# Substitutions in a minibinder against NrdR

The surface this binder covers on the Actinomycetes transcriptional repressor NrdR is mostly helical, with hydrophobic side chains lying among charged ones and short loops alongside. All structures and binding effects here are predicted by computation, not measured in a laboratory.

Target sequence: MIKRSGVSEEFSRQKVVAGVRKACQGRPVSEDDLAKLAQRVEENIRSQGIAEIDADEVGLAILDPLRELDQVAYLRFASVYQGFDSLEDFEAAISSLRAERETARSEE

Starting binder, 87 residues: SPNLSRRELRRLTANAVLYAFLEPLPLDDGDDFGDKASEMRRIRRMIAEFPDIAEAVDDFIAIRRDSVDDIERLFRRFRRIEERLLQ

Co-folded model of the target and the binder:
């Protein structure tokens, strides 16, 4: 069975790494961390069994793994790729991070 | 000061936060943010027309800690500025 997405698949992984690397500049994130993130994103997309996927769905698949990796990089990425254009957009993202932090603290 | 609509003011304050947030990054590498470099120049020009916004941006850039807490503090300051401008 010949897949026509081989070039697309490689291009998509490269695009994921490049975009995340830019958001992670100055952050304690290694190239190994980026490679693992990109692999996790690819596996998630493949597991959905979707015949077609667009850039918006790829961007959404990056958000959770990136938030787990580095919260500052997450905010940088989300602000650009989701096109934040109001303070409410930033507030929602910040509130989500605060809620996660409070939950982790209360479980200790 | 420019005469901006409410929607334009909300967009301006969000763009000011984005500018303060991205300004320390080397945006010219890889050119993934190529359109953003052009946009950042436009945003900077608009920010200069609003002294309270420009001061908040300059203060954040000068003393930022590059943490979620720093970003949250910047957000709260811009929220107050936006509320004044919209009144």
């Amino acid at each position: 069975m010949i897949k026509r997405s081989g070039v697309s698949e490689e291009f998509s992984r490269q695009k994921v790494v490049a975009g995340v690397r830019k958001a992670c500049q100055g952050r304690p994130v290694s190239e190994d961390d980026l490679a693992k993130l990109a692999q996790r994103v690819e596996e998630n997309i493949r597991s959905q069994g979707i015949a077609e996927i667009d850039a918006d769905e790829v961007g959404l698949a990056i958000l959770d793994p990136l938030r787990e990796l580095d919260q500052v990089a997450y905010l940088r990425f989300a602000s650009v790729y989701q096109g934040f254009d109001s303070l409410e957009d930033f507030e929602a993202a910040i509130s989500s991070l605060r809620a996660e932090r409070e939950t982790a603290r209360s479980e200790e | 000061s420019p005469n901006l609509s409410r929607r334009e003011l909300r967009r301006l304050t969000a763009n000011a936060v984005l500018y303060a947030f991205l300004e320390p990054l080397p945006l010219d590498d890889g050119d993934d943010f190529g359109d953003k470099a052009s946009e950042m120049r436009r945003i900077r020009r608009m920010i200069a027309e609003f002294p309270d916004i420009a001061e908040a941006v300059d203060d954040f850039i000068a003393i930022r800690r590059d943490s979620v807490d720093d970003i949250e503090r910047l957000f709260r300051r811009f929220r107050r500025i936006e509320e004044r401008l919209l009144q």

Each mutant is made from, and compared with, the best design so far, which we call the template.

## E to K at position 72, R to Y at position 79

The predicted effect of this pair is much weaker binding. In binder helix 4, E72 lies against target I94 and forms a salt bridge with target R98, while R79 pairs with target E91. The mutant cannot be placed reliably, but removing both complementary charges is a plausible cause.

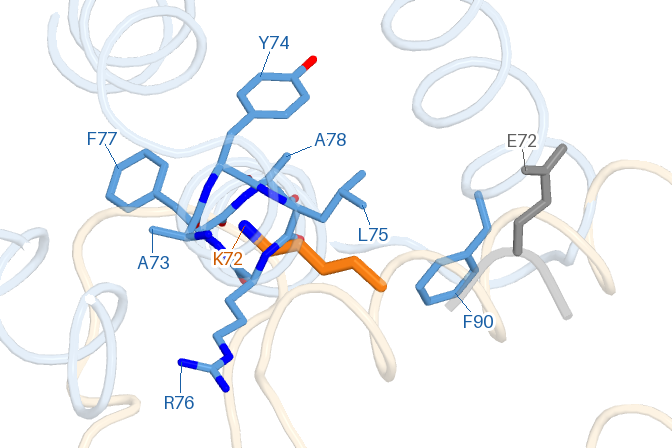
E to K at position 72, overlaid on the template's pose near target L75, R76 and F90, with the old side chain gray, the new orange and target residues blue. The close-ups each come from a single predicted structure, whose polar contacts are dashed; a bond that most other predictions lack is treated as absent in the text.

## I to S at position 71, F to T at position 75

This mutant is predicted to fall far short of the template. In helix 4, I71 contacts target V72 and L75, and F75 contacts target L87, F90, E91 and I94. No dependable complex emerges for the mutant; small polar side chains presumably cover this largely hydrophobic patch poorly.

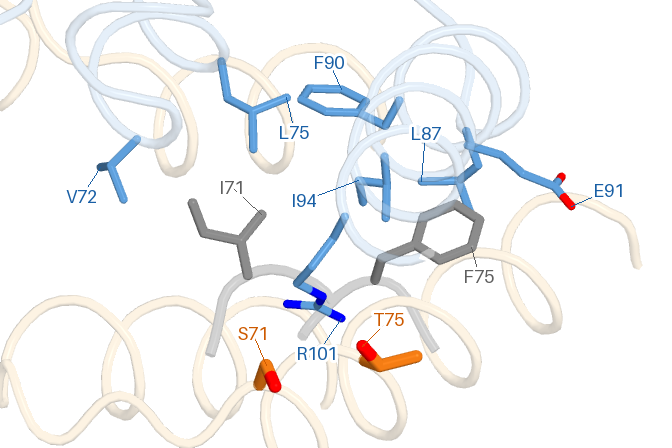
I to S at position 71 and F to T at position 75, overlaid on the template's pose near target V72, L75 and F90.

## D to H at position 69, F to V at position 75

One would expect this mutant to bind far more tightly, and it becomes the template. In helix 4, H69 trades a salt bridge with target R101 for a glancing contact with target R98. V75 keeps target F90 and E91 but gives up L87 and I94. Binder E82 also no longer sits near the like-charged target E88. This comparison alone cannot credit either substitution.

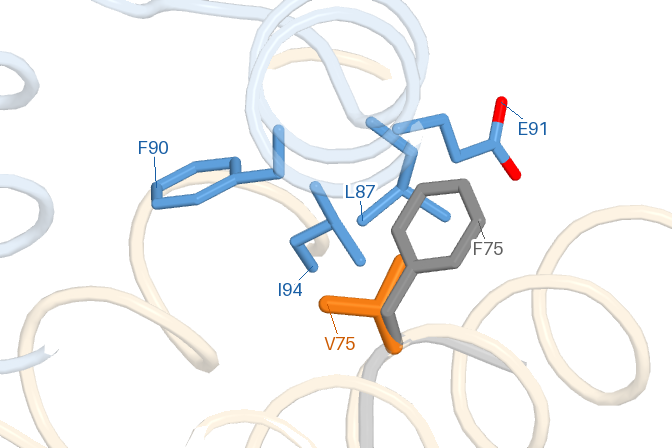
F to V at position 75, with target L87, F90, E91 and I94.

## A to S at position 14, D to I at position 32

Against the template, this pair likely ties. In helix 1, S14 stays against target D85 and S86 and adds hydrogen bonds to the target backbone at F84 and S86. Loop residue 32 exchanges a hydrogen bond to target Y81 for packing against target F77, V80 and Y81. Neither substitution is kept.

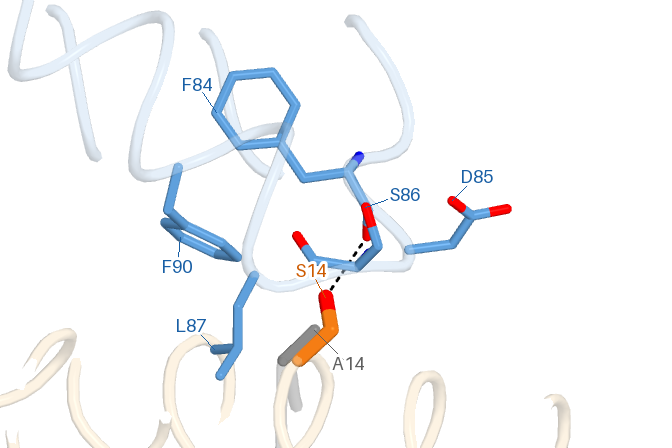
A to S at position 14, with target F84, D85 and S86.

## H to D at position 69

This reversal seems to leave predicted complex formation unaffected, although D69 forms a salt bridge with target R98, which H69 only grazes. Since either residue serves, the earlier gain points to V75. The template keeps H69.

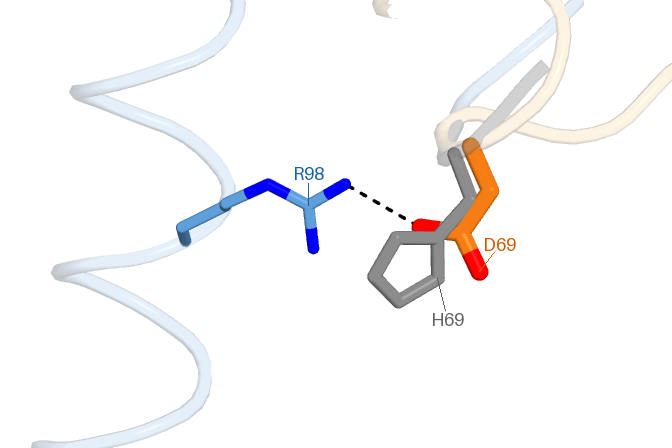
H to D at position 69, with target R98.

## D to N at position 31

With this substitution, the template is expected to be matched, and it stays unchanged. In the binder loop, N31 still touches target K22 but loses the salt bridge, which therefore appears dispensable.

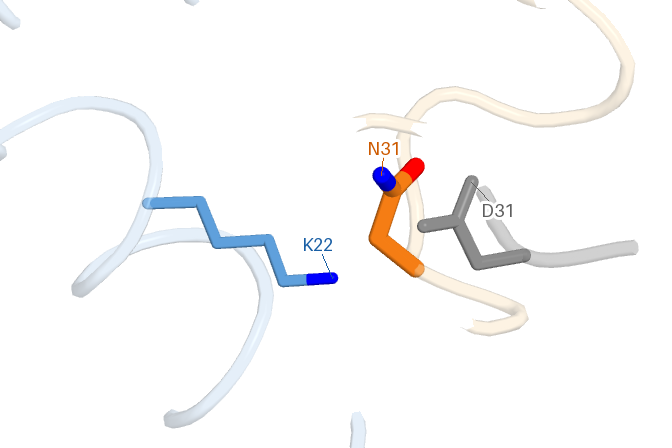
D to N at position 31, with target K22.

## E to L at position 49

Binding is predicted to become neither stronger nor weaker. This helix 2 position makes no lasting target contact with either side chain, which may explain its tolerance. E49 stays.

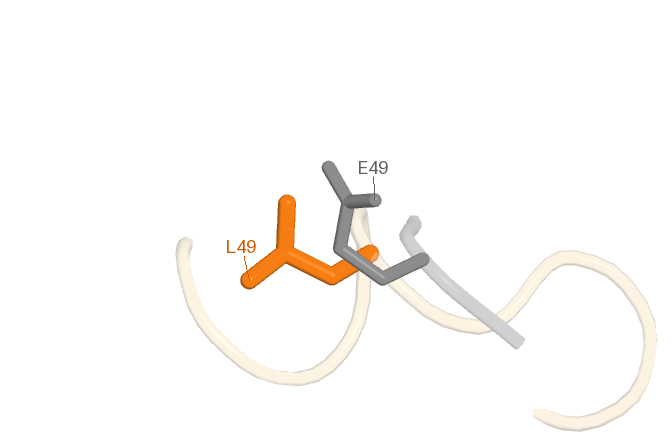
E to L at position 49, with no target residue close enough to draw.

## V to Y at position 75

The binder carrying this substitution is predicted to underperform the template by a wide margin. Where V75 meets target F90 and E91, Y75 meets target L87, E91 and I94 and hydrogen-bonds to E91, but loses F90. Given the phenylalanine result, we can infer that a compact side chain fits here better than an aromatic ring.

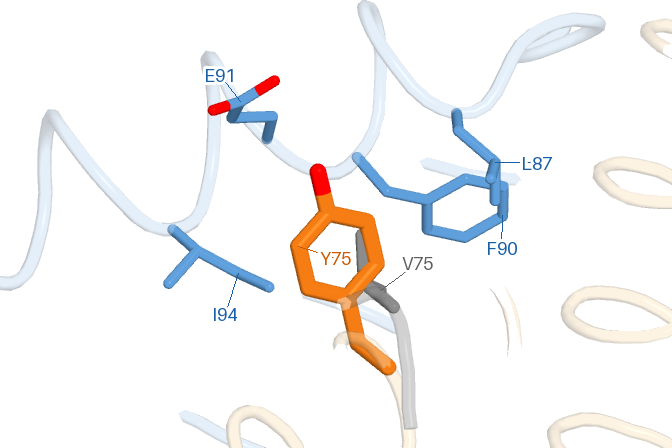
V to Y at position 75, with target L87, F90, E91 and I94.

## F to D at position 21, F to Y at position 78

One would expect this mutant to bind far more weakly. In the template, F21 of helix 1 rests against target L75, R76 and F90, and F78 of helix 4 against target L87. The mutant's placement is uncertain. Burying a charge at position 21 is probably costly, though the tyrosine may contribute.

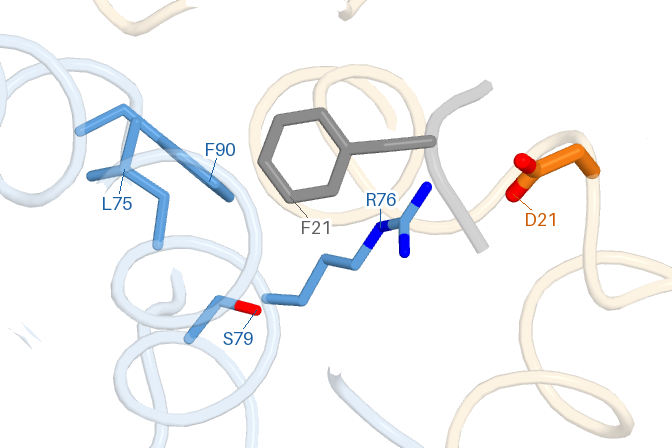
F to D at position 21, overlaid on the template's pose near target L75, R76, S79 and F90.

## R to K at position 65

This substitution likely draws level with the template and is not kept. Loop residue R65 only brushes target R27 and V72, whereas K65 makes a backbone hydrogen bond to R27. The charge is conserved, and such a bond needs no particular side chain.

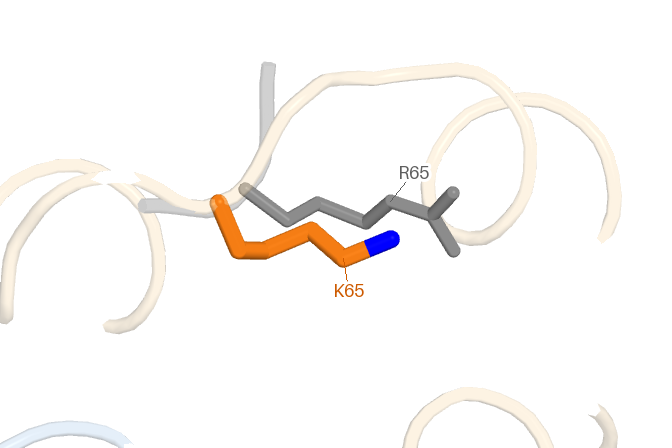
R to K at position 65, with no target residue close enough to draw.

## D to L at position 31, F to Y at position 78

In the model, this pair strongly disfavors complex formation. Loop residue 31 abandons its salt bridge with target K22 to lie against target K15, G19 and F77, while Y78 still meets target L87. These contacts do not explain the loss, since N31 gives up the same bridge harmlessly. Y78 recurs in losing pairs, but neither isolates it.

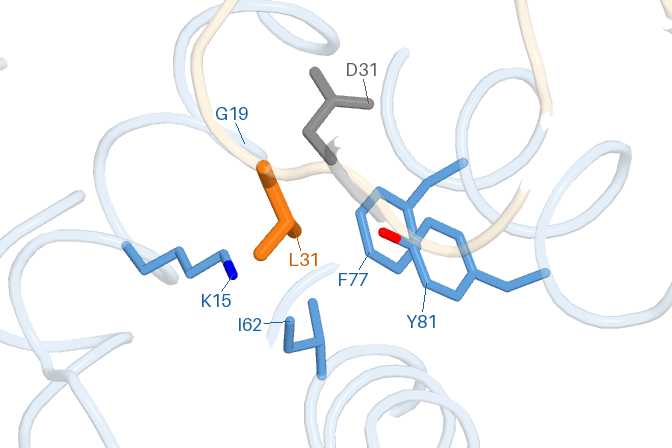
D to L at position 31, with the template overlaid on the new pose near target K15, G19 and F77.

## T to V at position 13, E to I at position 82

If both substitutions are made, the mutant is expected to match the template. V13 in helix 1 contacts target L87 as the similarly shaped threonine does, and position 82 in helix 4 still only skims that residue. Neither is carried forward.

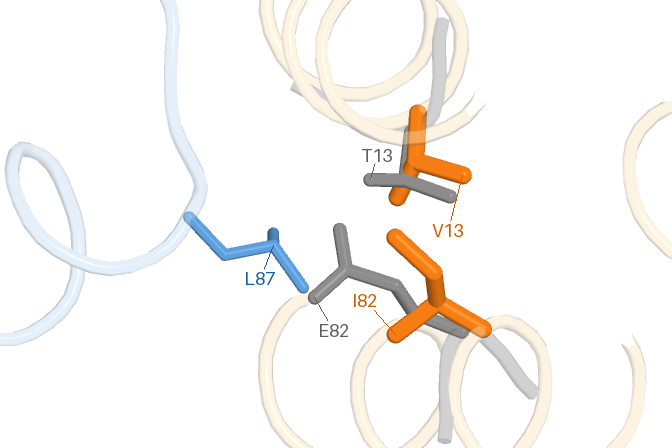
T to V at position 13 and E to I at position 82, with target L87.

## F to G at position 21, H to N at position 69

The predicted result is much weaker binding. G21 loses the ring's contacts with target L75, R76 and F90, and N69 loses a faint contact with target R98. The binder shifts, and its F33 leaves target K22 and V80. Because position 69 tolerates another change, the missing side chain at 21 is the likelier cause.

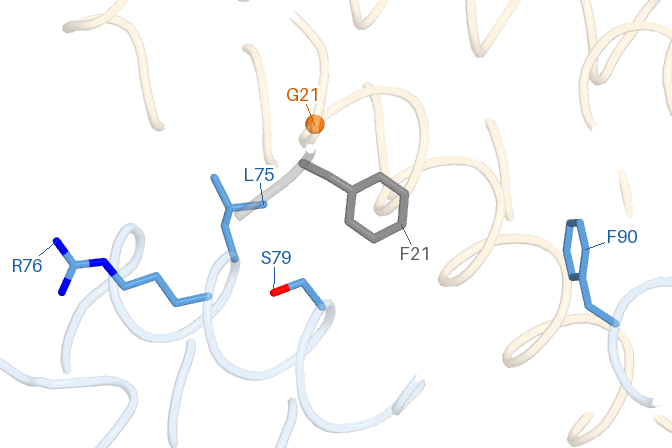
F to G at position 21, with target L75, R76, S79 and F90.

## L to D at position 18, K to F at position 36

This mutant is computed to bind far less well than the template. L18 in helix 1 lightly touches target S79, V80 and F90, and K36 in helix 2 grazes target V80. Neither replacement holds a contact, the binder shifts, and its F21 loses target L75. A charge beside hydrophobic surface may be responsible, but the substitutions cannot be separated.

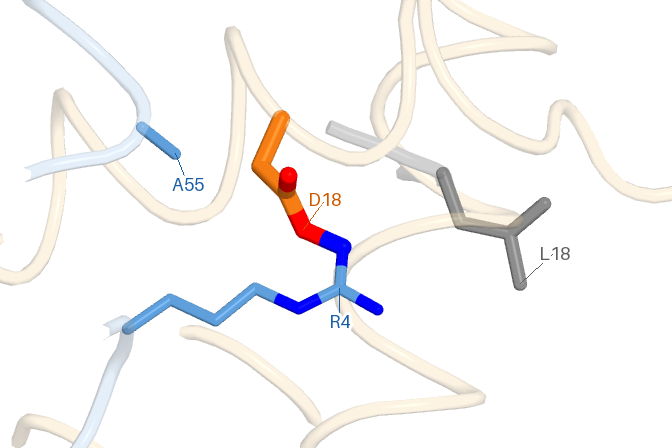
L to D at position 18, with the template overlaid on the new pose near target R4 and A55.

## R to V at position 10

One would expect this mutant to bind about as tightly as the template. In helix 1, a salt bridge with target E88 gives way to packing against target S86, perhaps an even trade. R10 stays.

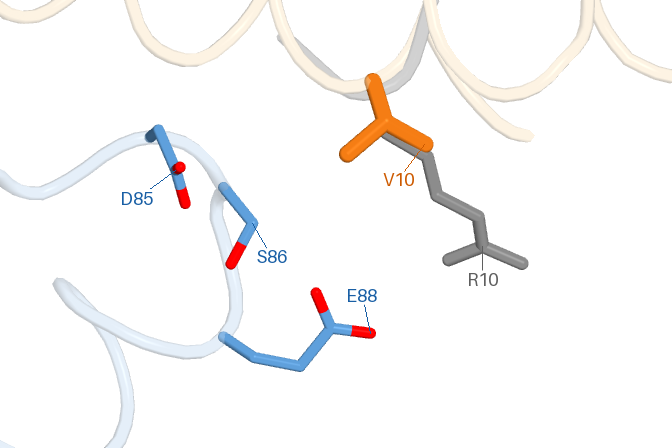
R to V at position 10, with target D85, S86 and E88.

## I to L at position 71, E to P at position 82

Against the template, these helix 4 substitutions likely tie, and neither is kept. L71 preserves the hydrophobic contact with target V72 and L75, while P82 loses only a marginal one with target L87. Proline may be tolerated because it falls near the chain's end.

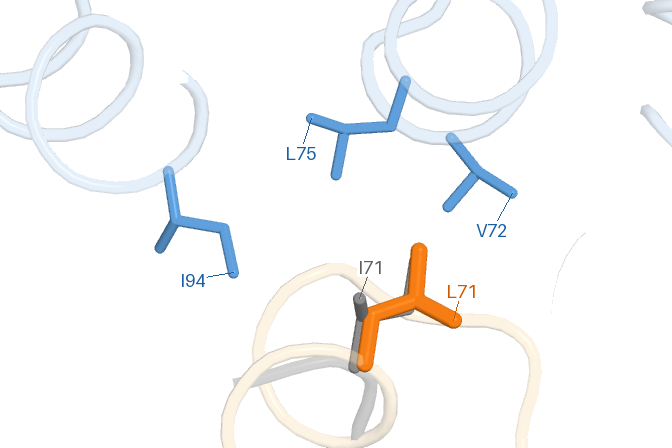
I to L at position 71, with target V72, L75 and I94.

## F to L at position 21

Relative to the template, this substitution is predicted to favor complex formation, and it is kept. L21 retains target F90 but releases L75 and R76, while binder L22 gains target V80. That gain also appears in tied and losing mutants, so it is not a sufficient explanation. Leucine may simply fit better while remaining hydrophobic, unlike aspartate or glycine.

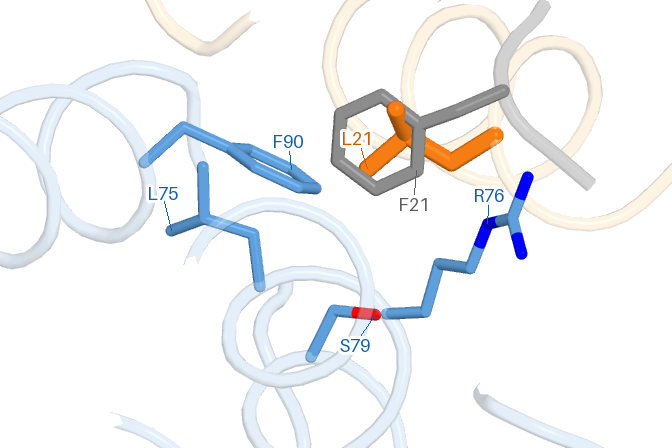
F to L at position 21, with target L75, R76, S79 and F90.

## The final design and what NrdR wants

The best design carries F to L at position 21, D to H at position 69 and F to V at position 75. It is predicted to bind far better than the start, with a confidently modelled interface.

Final sequence: SPNLSRRELRRLTANAVLYALLEPLPLDDGDDFGDKASEMRRIRRMIAEFPDIAEAVDDFIAIRRDSVHDIERLVRRFRRIEERLLQ

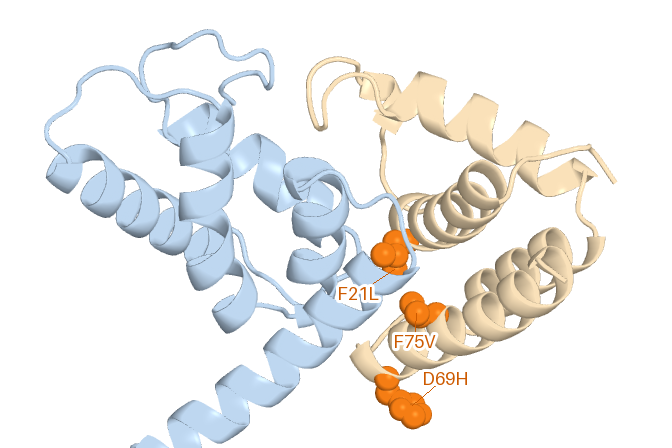
The final complex, with the target pale blue, the binder pale orange and side chains that differ from the start as orange spheres.

The predictions favor a hydrophobic face, built from binder helices 1 and 4, over target V72, L75, L87 and F90. The clearest preferences are aliphatic side chains against target F90: leucine at binder position 21 and valine at 75. Position 71 appears to accept isoleucine or leucine. Paired substitutions suggest keeping binder L18 and F78, along with E72 and R79 opposite target R98 and E91. Salt bridges from binder positions 10, 31 and 69 seem optional.

The predictions argue against aromatic rings at binder positions 21 and 75. Less certainly, because the evidence comes from pairs, they also disfavor aspartate at 18 or 21, glycine at 21, and small polar side chains at 71 and 75.